# Tuning an antibody Fv against TonB

The target, the energy transducer TonB from Prevotellaceae (possibly a single domain): MRTITTTSSQGKSLDEVEVISKDAIAPKFMGNQDFGAFLMWIGNHLEYPSGHENEDARVVVAFTISNEGTITDIQILQEPSNPQFGQQVVKLLKQCPRWAPGRLASGKPTDIRYTLPIRFSKTRK

The starting antibody Fv: VH: EVQLVESGGGLVQPGGSLRLSCAASGYTVTVRGMHWVRQAPGKGLEWVGYNYAVFGLINYNEKFKGRFTISSDKSKNTAYLQMNSLRAEDTAVYYCSRKKGLEGLAYWGQGTLVTVSS VL: DIQMTQSPSSLSASVGDRVTITCRASQAYSNNVAWYQQKPGKAPKLLIYSASNLHTGVPSRFSGSGSGTDFTLTISSLQPEDFATYYCQENSNFPLTFGQGTKVEIK

Here is the predicted structure of the unmutated complex.
């Protein structure tokens, strides 16, 4: 089974997201698309490291959707001993299209931080 | 080194069907999929679609709605473009191409000509 | 969908001239713009990706720039082998879309 599997979780940085998240508006991928569309975008463009296509790997990445709608502060939280898998994730996120930023209940744009587990699952067919 | 070779083009009548093949070497089609691009005589480039069947990630240009299907065969390392209900305006050179992540369509075959006429 | 509009549709220039081709995206969300060169009877060749990165093996007289909606391909000193049609493309949002092409003719 050749699978590049992505899963998501919304991680919040306590320093960057204040108390009003229940009324906040989430960032929108490419202006008007939900987080699922972003996950599909990852799956469509993420490359296996060359020569490692038969390996399973799990990468957990944290990143911020800034108040200007860009991805910043990318941090690999977990990765296999082979750093090429994490490197592929970082490379892709640096080329991510812009977002409509998250907004506080006041309407003010705000940074939102996410933690996202990404699986590279080998496929045999 | 990546090499892509299209085949299967030819003359077909309107309403007919044709399957194009794209044989790949130096790269595994089923891991990274394949794009198809066409060019009508004297016209510009037009993206046909992309199919990453392992994940069920299928993206077609809506212009071809339901008429074209992209698939692959791992054992032959070959991608296919199945074209049905062909029309005269489908006359074009058809290219397969590998898109390397976000670096664009970096590898192209030589193209195969499809002519749809009575 | 992101539409890419190229300008001009054609131009004539002399060997040694600086040539500039522009491409405008209908939306400002992506800088994943590629440029391609195509000679008659041949497949396109990738020149530039991500707006400004030179693809391996492409002569340094080619350069790309731009962000947001406005993107430019520049040939700093046109050579006889640069007679071709040039296409821009946005390649991160499906459907992938090409500009309509710019034919560069040598005077």
């Amino acid at each position: 089974m050749r699978t590049i599997t992505t899963t998501s979780s919304q991680g919040k940085s306590l320093d960057e997201v204040e108390v009003i998240s229940k009324d906040a508006i989430a960032p929108k991928f490419m202006g008007n698309q939900d987080f699922g569309a972003f996950l599909m975008w990852i799956g469509n463009h993420l490359e296996y490291p060359s020569g490692h296509e038969n390996e399973d790997a799990r990468v957990v990445v944290a990143f911020t959707i800034s108040n200007e709608g860009t991805i910043t502060d990318i941090q690999i939280l977990q990765e296999p001993s082979n750093p090429q898998f994490g490197q592929q994730v970082v490379k892709l996120l640096k080329q991510c299209p812009r977002w409509a930023p998250g907004r506080l209940a006041s309407g003010k744009p705000t940074d939102i931080r996410y933690t996202l587990p990404i699986r590279f699952s080998k496929t045999r067919k | 080194e990546v090499q892509l070779v299209e085949s299967g083009g030819g003359l077909v009548q309107p309403g007919g069907s044709l399957r194009l093949s794209c044989a790949a070497s130096g790269y595994t089609v089923t891991v990274r999929g394949m794009h198809w691009v066409r060019q009508a005589p004297g016209k510009g480039l037009e993206w046909v679609g992309y199919n990453y069947a392992v994940f069920g990630l299928i993206n077609y240009n809506e212009k071809f709605k339901g008429r074209f299907t992209i698939s692959s065969d791992k054992s032959k390392n070959t991608a296919y473009l199945q074209m049905n209900s062909l029309r005269a305006e489908d006359t074009a050179v058809y290219y397969c191409s590998r898109k390397k992540g976000l670096e664009g369509l970096a590898y192209w075959g030589q193209g195969t000509l499809v002519t749809v006429s009575s | 969908d992101i539409q890419m509009t190229q300008s001009p549709s054609s131009l004539s220039a002399s060997v040694g001239d600086r040539v500039t081709i522009t491409c405008r995206a209908s939306q400002a969300y992506s800088n994943n713009v590629a440029w391609y060169q195509q000679k008659p009877g041949k497949a396109p060749k990738l020149l530039i990706y991500s707006a400004s990165n030179l693809h391996t093996g492409v002569p340094s007289r080619f350069s790309g720039s731009g962000s947001g909606t406005d993107f430019t391909l520049t040939i700093s000193s046109l050579q006889p082998e640069d007679f071709a049609t040039y296409y821009c493309q946005e390649n991160s949002n499906f459907p992938l879309t090409f500009g309509q092409g710019t034919k560069v003719e040598i005077k």

H: and L: mark the antibody's heavy and light chains, and unprefixed residues belong to the target. Numbering is sequential along each chain.

The site centres on the target's M40–H45 helix and the following loop, which carries E47. The heavy chain covers this stretch and also reaches R2, I4, K91–Q95 and T123. The light chain shares the helix and extends to M30, G31 and Q95–R98.

All structures and outcomes here come from computational prediction, with nothing measured. Each variant is built on and compared with the baseline, the best design so far, and its mutations are kept only if it scores higher.

## Variant 1

H:T30L + H:V54D + H:F55E is predicted to be severely damaging, and no reliable pose emerges. In the baseline, H:T30 grazes R2, H:V54 rests against R2 and T123, and H:F55 against R2 and I4. Acids might seem suited to an arginine, but losing nonpolar surface may cost more than the charges return.

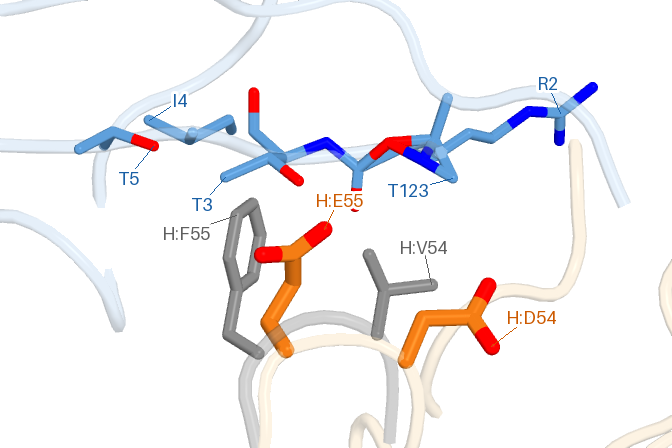
H:F55E and H:V54D overlaid on the baseline pose near R2, I4 and T123, with old side chains gray, new ones orange and target residues blue. Dashes in these pictures mark polar contacts in a single prediction; some don't hold up in repeat predictions, and the text doesn't count them.

## Variant 2

H:R32V + L:Y29Q + L:S92R scores far below the baseline, with no dependable pose. Valine cannot keep the salt bridge from H:R32 to E47, and glutamine lacks the ring L:Y29 lays against M30, G31 and R98. Arginine may also crowd the spot where the L:S92 backbone hydrogen-bonds to W41 and H45.

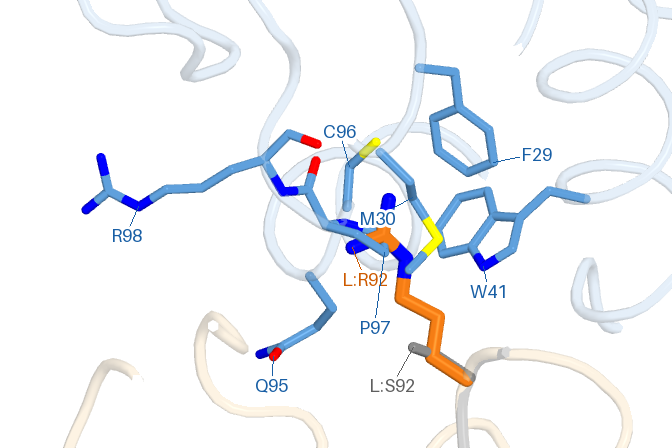
L:S92R overlaid on the baseline pose near M30, W41 and Q95.

## Variant 3

With H:N59H + L:N91L, the Fv is expected to be a much weaker binder. The original asparagines only brush N44 and H45, respectively, and the variant cannot be placed confidently, so the contacts do not explain the loss.

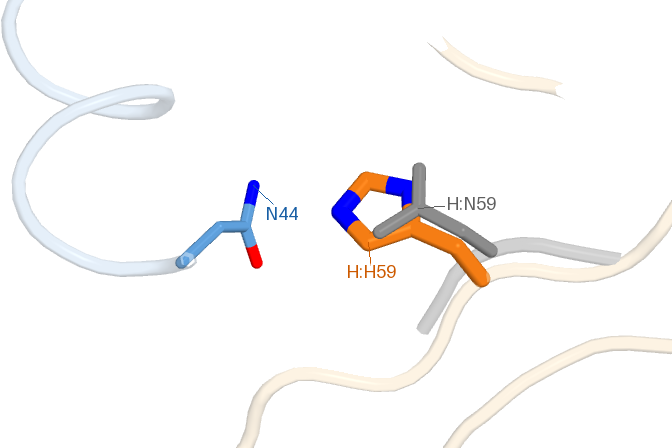
H:N59H overlaid on the baseline pose beside N44.

## Variant 4

H:V31Y + H:G101S + L:N32H is predicted to be advantageous and becomes the baseline. Where H:V31 touched R2, the longer tyrosine lies against Y48 and E53 and hydrogen-bonds to N54 and the E53 backbone. H:S101 keeps glycine's backbone bond to E47, packs against that residue and adds a bond to the H45 backbone. L:H32 preserves the bond to the Q95 backbone.

Nearby, H:V54 gains contact with Y48 and H:F55 with L46, while H:R32 and H:R98 lose their salt bridges to E47. A closer fit along the loop plausibly outweighs those losses, though no single mutation can be credited.

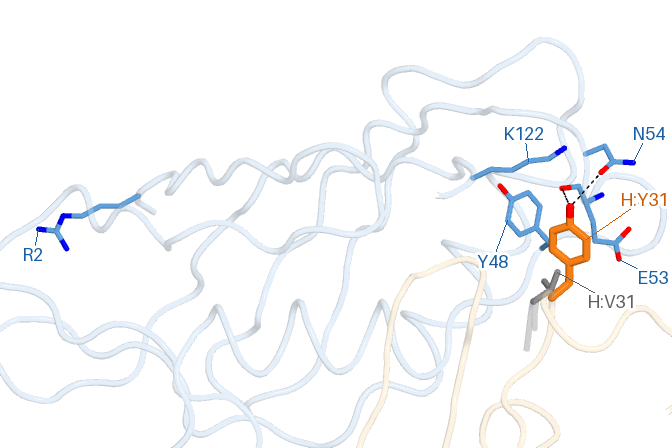
H:V31Y with R2, Y48, E53 and N54.

## Variant 5

H:R32Y + L:Y29K falls far below the baseline and yields no trustworthy pose. H:R32 now pairs with E53, a salt bridge tyrosine cannot make. Lysine at L:29 replaces a flat ring with a positive charge near R98. Either change could be responsible.

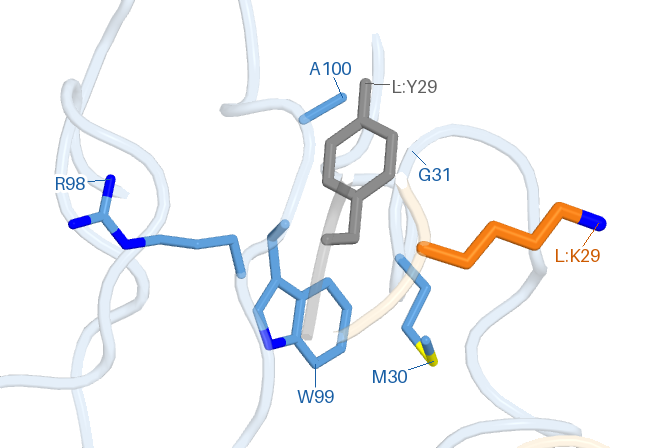
L:Y29K overlaid on the baseline pose near M30, G31 and R98.

## Variant 6

H:A106V scores above the baseline and is carried forward. Neither residue touches the target consistently. Elsewhere, H:R32 gains a hydrogen bond to the Y48 backbone and H:Y31 loses its bond to N54. The branched valine may help settle CDR-H3, but the contacts give no direct explanation.

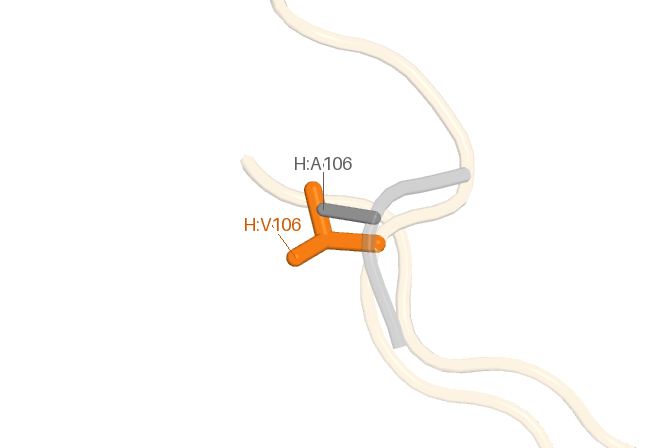
H:A106V, with no target residue close enough to be drawn.

## Variant 7

For H:Y50W + H:K100L, the prediction is heavily damaging, with the pose left uncertain. H:Y50 hydrogen-bonds to N44, which bulkier tryptophan may be unable to do in the same space. H:K100 only skims E47, though leucine removes a positive charge near that acid.

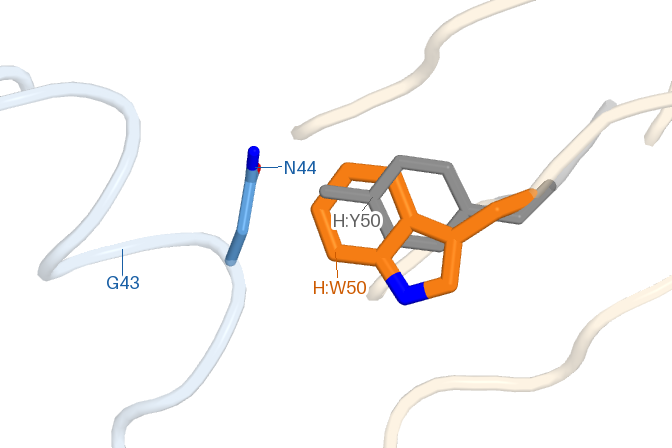
H:Y50W beside G43 and N44.

## Variant 8

L:S30L is expected to give a far weaker binder. Serine sits against P97, whereas leucine leaves it and only grazes M30. L:Y29 picks up W99, but distant contacts disappear: H:Y31 and H:R32 with Y48, and H:L57 with M40. This suggests that extra bulk at the light-chain edge disturbs how the whole Fv sits.

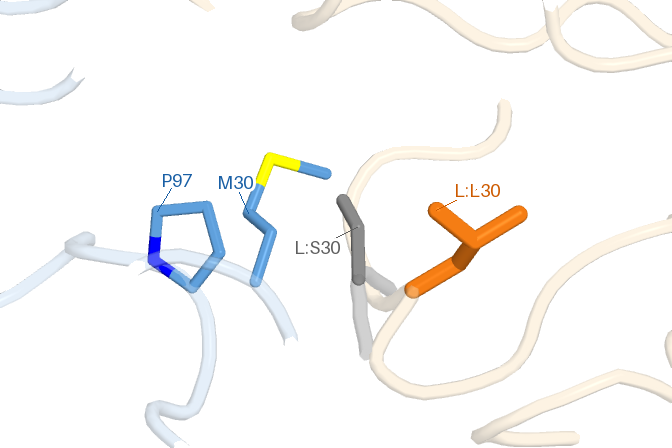
L:S30L with M30 and P97.

## Variant 9

H:F55R + H:S101N + L:H32V scores well below the baseline. H:F55 lies against L46, Y48 and F120, and arginine keeps Y48 while trading the rest for backbone hydrogen bonds to G43 and L46. H:N101 loses serine's hold on H45 and E47, and L:V32 has no polar side chain to bond with the Q95 backbone. New contacts appear, including H:Y52 with E47, but apparently do not compensate.

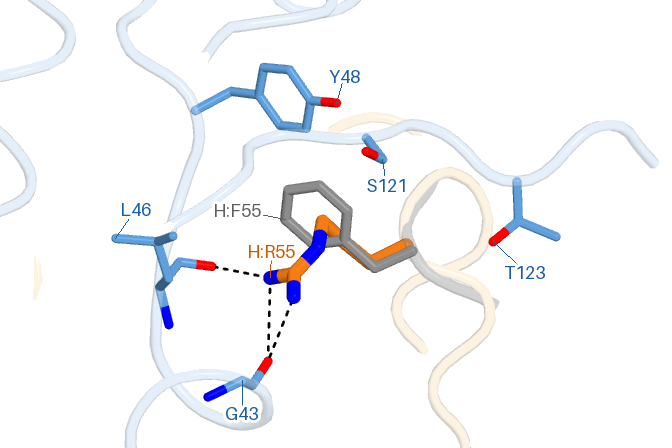
H:F55R near G43, L46 and Y48, with the earlier binder overlaid on the new pose.

## Variant 10

H:G33N + H:L57Q is expected to make a stronger binder and becomes the baseline. Position H:33 has no stable target contact before or after. H:Q57 keeps leucine's contacts with G43 and N44 but lets go of M40, and its amide may suit that fairly polar helix face. H:T30 and H:Y31 gain hydrogen bonds to T123, so the benefit may be partly indirect.

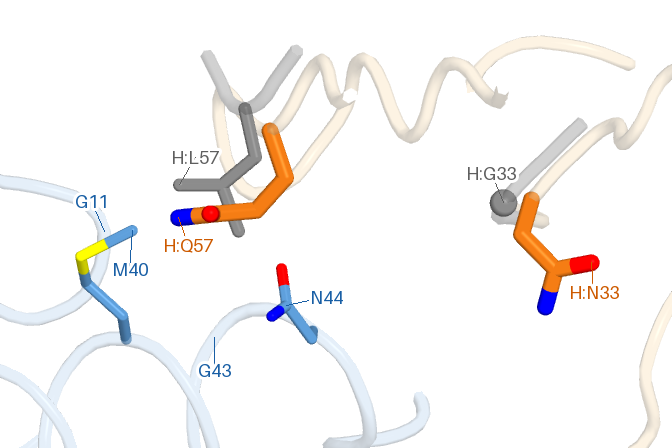
H:L57Q and H:G33N near M40, G43 and N44.

## Variant 11

H:F55I + H:K99G is predicted to be strongly damaging. The H:F55 ring now touches Q10, G43, L46, E47, Y48 and F120, of which isoleucine retains only Y48. Glycine removes the hydrogen bond from H:K99 to H45. The Fv shifts, and H:T30 leaves T123. Hydrophobicity alone may not replace a broad ring, although the lysine's loss could matter as much.

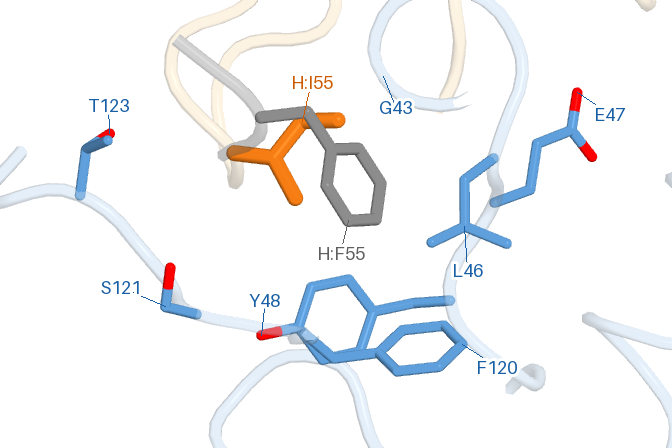
H:F55I near L46, Y48 and F120.

## Variant 12

H:Y31N + H:F55Y + H:Q57L scores far below the baseline, and its placement is unreliable. Asparagine is probably too short to span Y48, E53, K122 and T123 as H:Y31 does. Tyrosine at H:55 adds a hydroxyl to a closely surrounded ring, while H:57 reverts to the leucine of earlier baselines. Their effects cannot be separated.

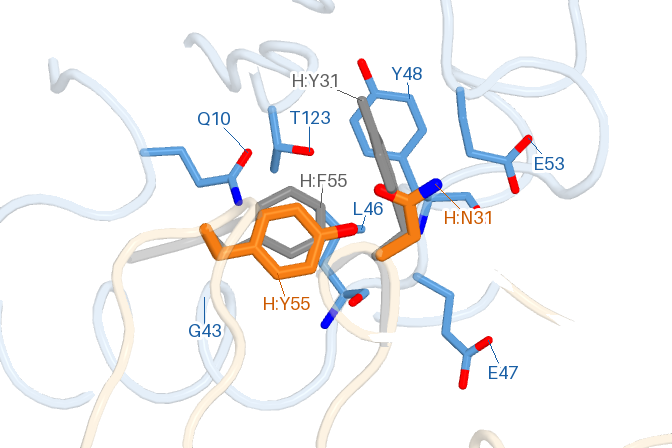
H:F55Y and H:Y31N overlaid on the baseline pose near L46, Y48, E53 and T123.

## Variant 13

H:Y50N is predicted to be advantageous and is kept. Asparagine gives up tyrosine's packing against N44 but retains the hydrogen bond. H:Q57 now bonds to N44 too, H:N33 reaches its backbone, and H:R32 regains the E47 salt bridge, though H:Y31 loses a bond to T123. The smaller side chain probably lets neighbouring amides gather around N44.

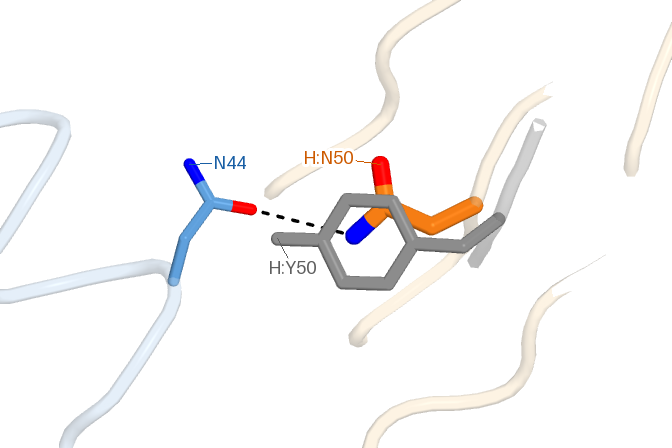
H:Y50N beside N44.

## Variant 14

H:Y52R is expected to be a much weaker binder. Tyrosine packs against N44 and L46 and hydrogen-bonds to the L46 backbone. Arginine bonds to the backbones of G43, N44 and L46 but loses the L46 packing, while H:T30 leaves T123 and H:Y31 leaves Y48. Added hydrogen bonds seem a poor exchange for the ring's fit.

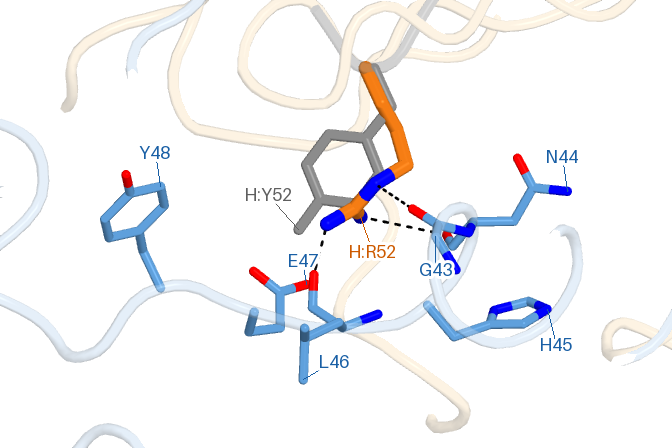
H:Y52R alongside G43, N44 and L46.

## Variant 15

H:Q57A + H:S101Y + L:Y29D lands far below the baseline, without a credible pose. Alanine cannot make the H:Q57 bond to N44, and tyrosine may be too large for serine's place beside H45 and E47. Aspartate could complement R98, but it sacrifices the ring that also covers M30 and G31.

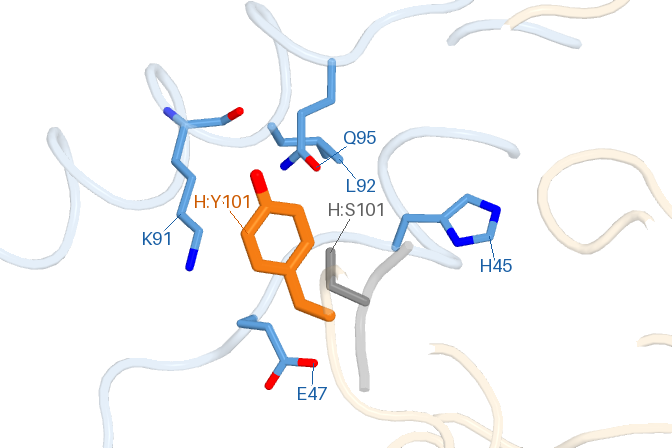
H:S101Y overlaid on the baseline pose near H45, E47 and L92.

## Variant 16

H:Y31V, a return to the starting residue, is predicted to be highly damaging. Valine still touches Y48 and E53, but loses K122, T123 and tyrosine's hydrogen bonds. H:T30 also leaves T123, and H:R32 loses its bond to S50, although H:R98 regains E47. This single change shows that tyrosine matters here, probably by linking the E53 loop to the target's tail.

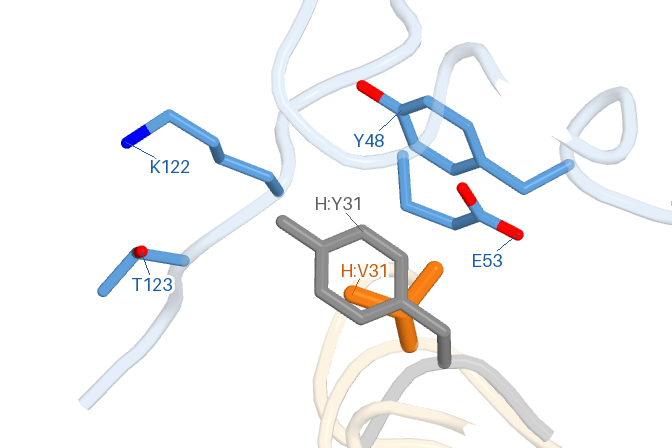
H:Y31V with Y48, E53, K122 and T123.

## Variant 17

H:Y52L scores below the baseline. Leucine touches G43 in place of N44 and L46, and cannot supply tyrosine's bond to the L46 backbone. The pose moves, with H:V54 reaching L46 and H:Y31 losing Y48. Since arginine also scores lower, this position seems to favor a ring and a polar tip together.

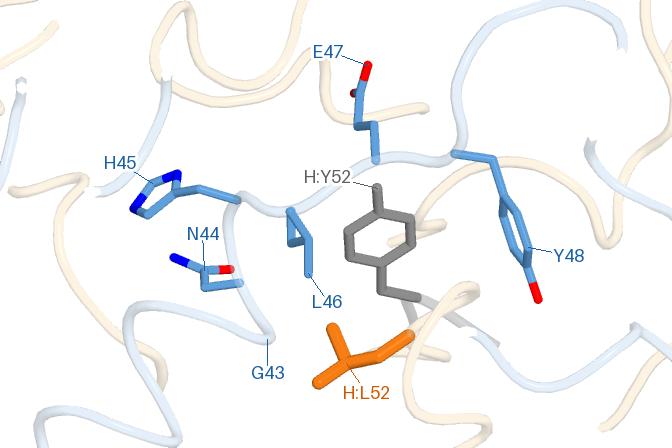
H:Y52L alongside G43, N44 and L46.

## The final design

The best design overall is variant 13: VH: EVQLVESGGGLVQPGGSLRLSCAASGYTVTYRNMHWVRQAPGKGLEWVGNNYAVFGQINYNEKFKGRFTISSDKSKNTAYLQMNSLRAEDTAVYYCSRKKSLEGLVYWGQGTLVTVSS VL: DIQMTQSPSSLSASVGDRVTITCRASQAYSNHVAWYQQKPGKAPKLLIYSASNLHTGVPSRFSGSGSGTDFTLTISSLQPEDFATYYCQENSNFPLTFGQGTKVEIK

It carries H:V31Y + H:G33N + H:Y50N + H:L57Q + H:G101S + H:A106V + L:N32H. It scores far above the starting Fv, and its interface is predicted with confidence.

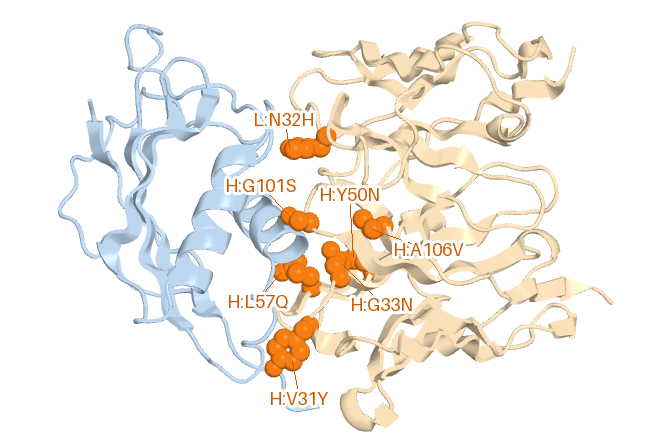
The final complex, with the target pale blue, the binder pale orange and side chains that differ from the start as orange spheres.

## What this target wants

The predictions favor aromatic side chains along the target's L46–E53 loop. Tyrosine at H:31 links Y48 and E53 to K122 and T123, and tyrosine at H:52 covers N44 and L46. Single substitutions support both. Phenylalanine at H:55, against L46, Y48 and F120, also looks valuable, though it is only ever replaced alongside other mutations.

Around N44, the predictions favor amides: asparagine at H:50, together with H:N33, H:Q57 and H:N59. H:R32 supplies positive charge for E47 and E53, H:K99 and the small H:S101 bond to H45, and H:L102 offers nonpolar surface to W41 and L92. Valine at H:106 helps without a steady target contact.

On the light chain, the favored arrangement keeps the L:Y29 ring against M30, G31 and R98, a small L:S30 beside P97, and a hydrogen-bond donor at L:32 for the Q95 backbone.

The clearest things to avoid are leucine's bulk at L:30, shrinking H:Y31, and trading H:Y52 for arginine or leucine. Evidence from combined mutations also cautions against replacing H:R32, H:F55 or L:Y29, and against enlarging H:50 or H:101.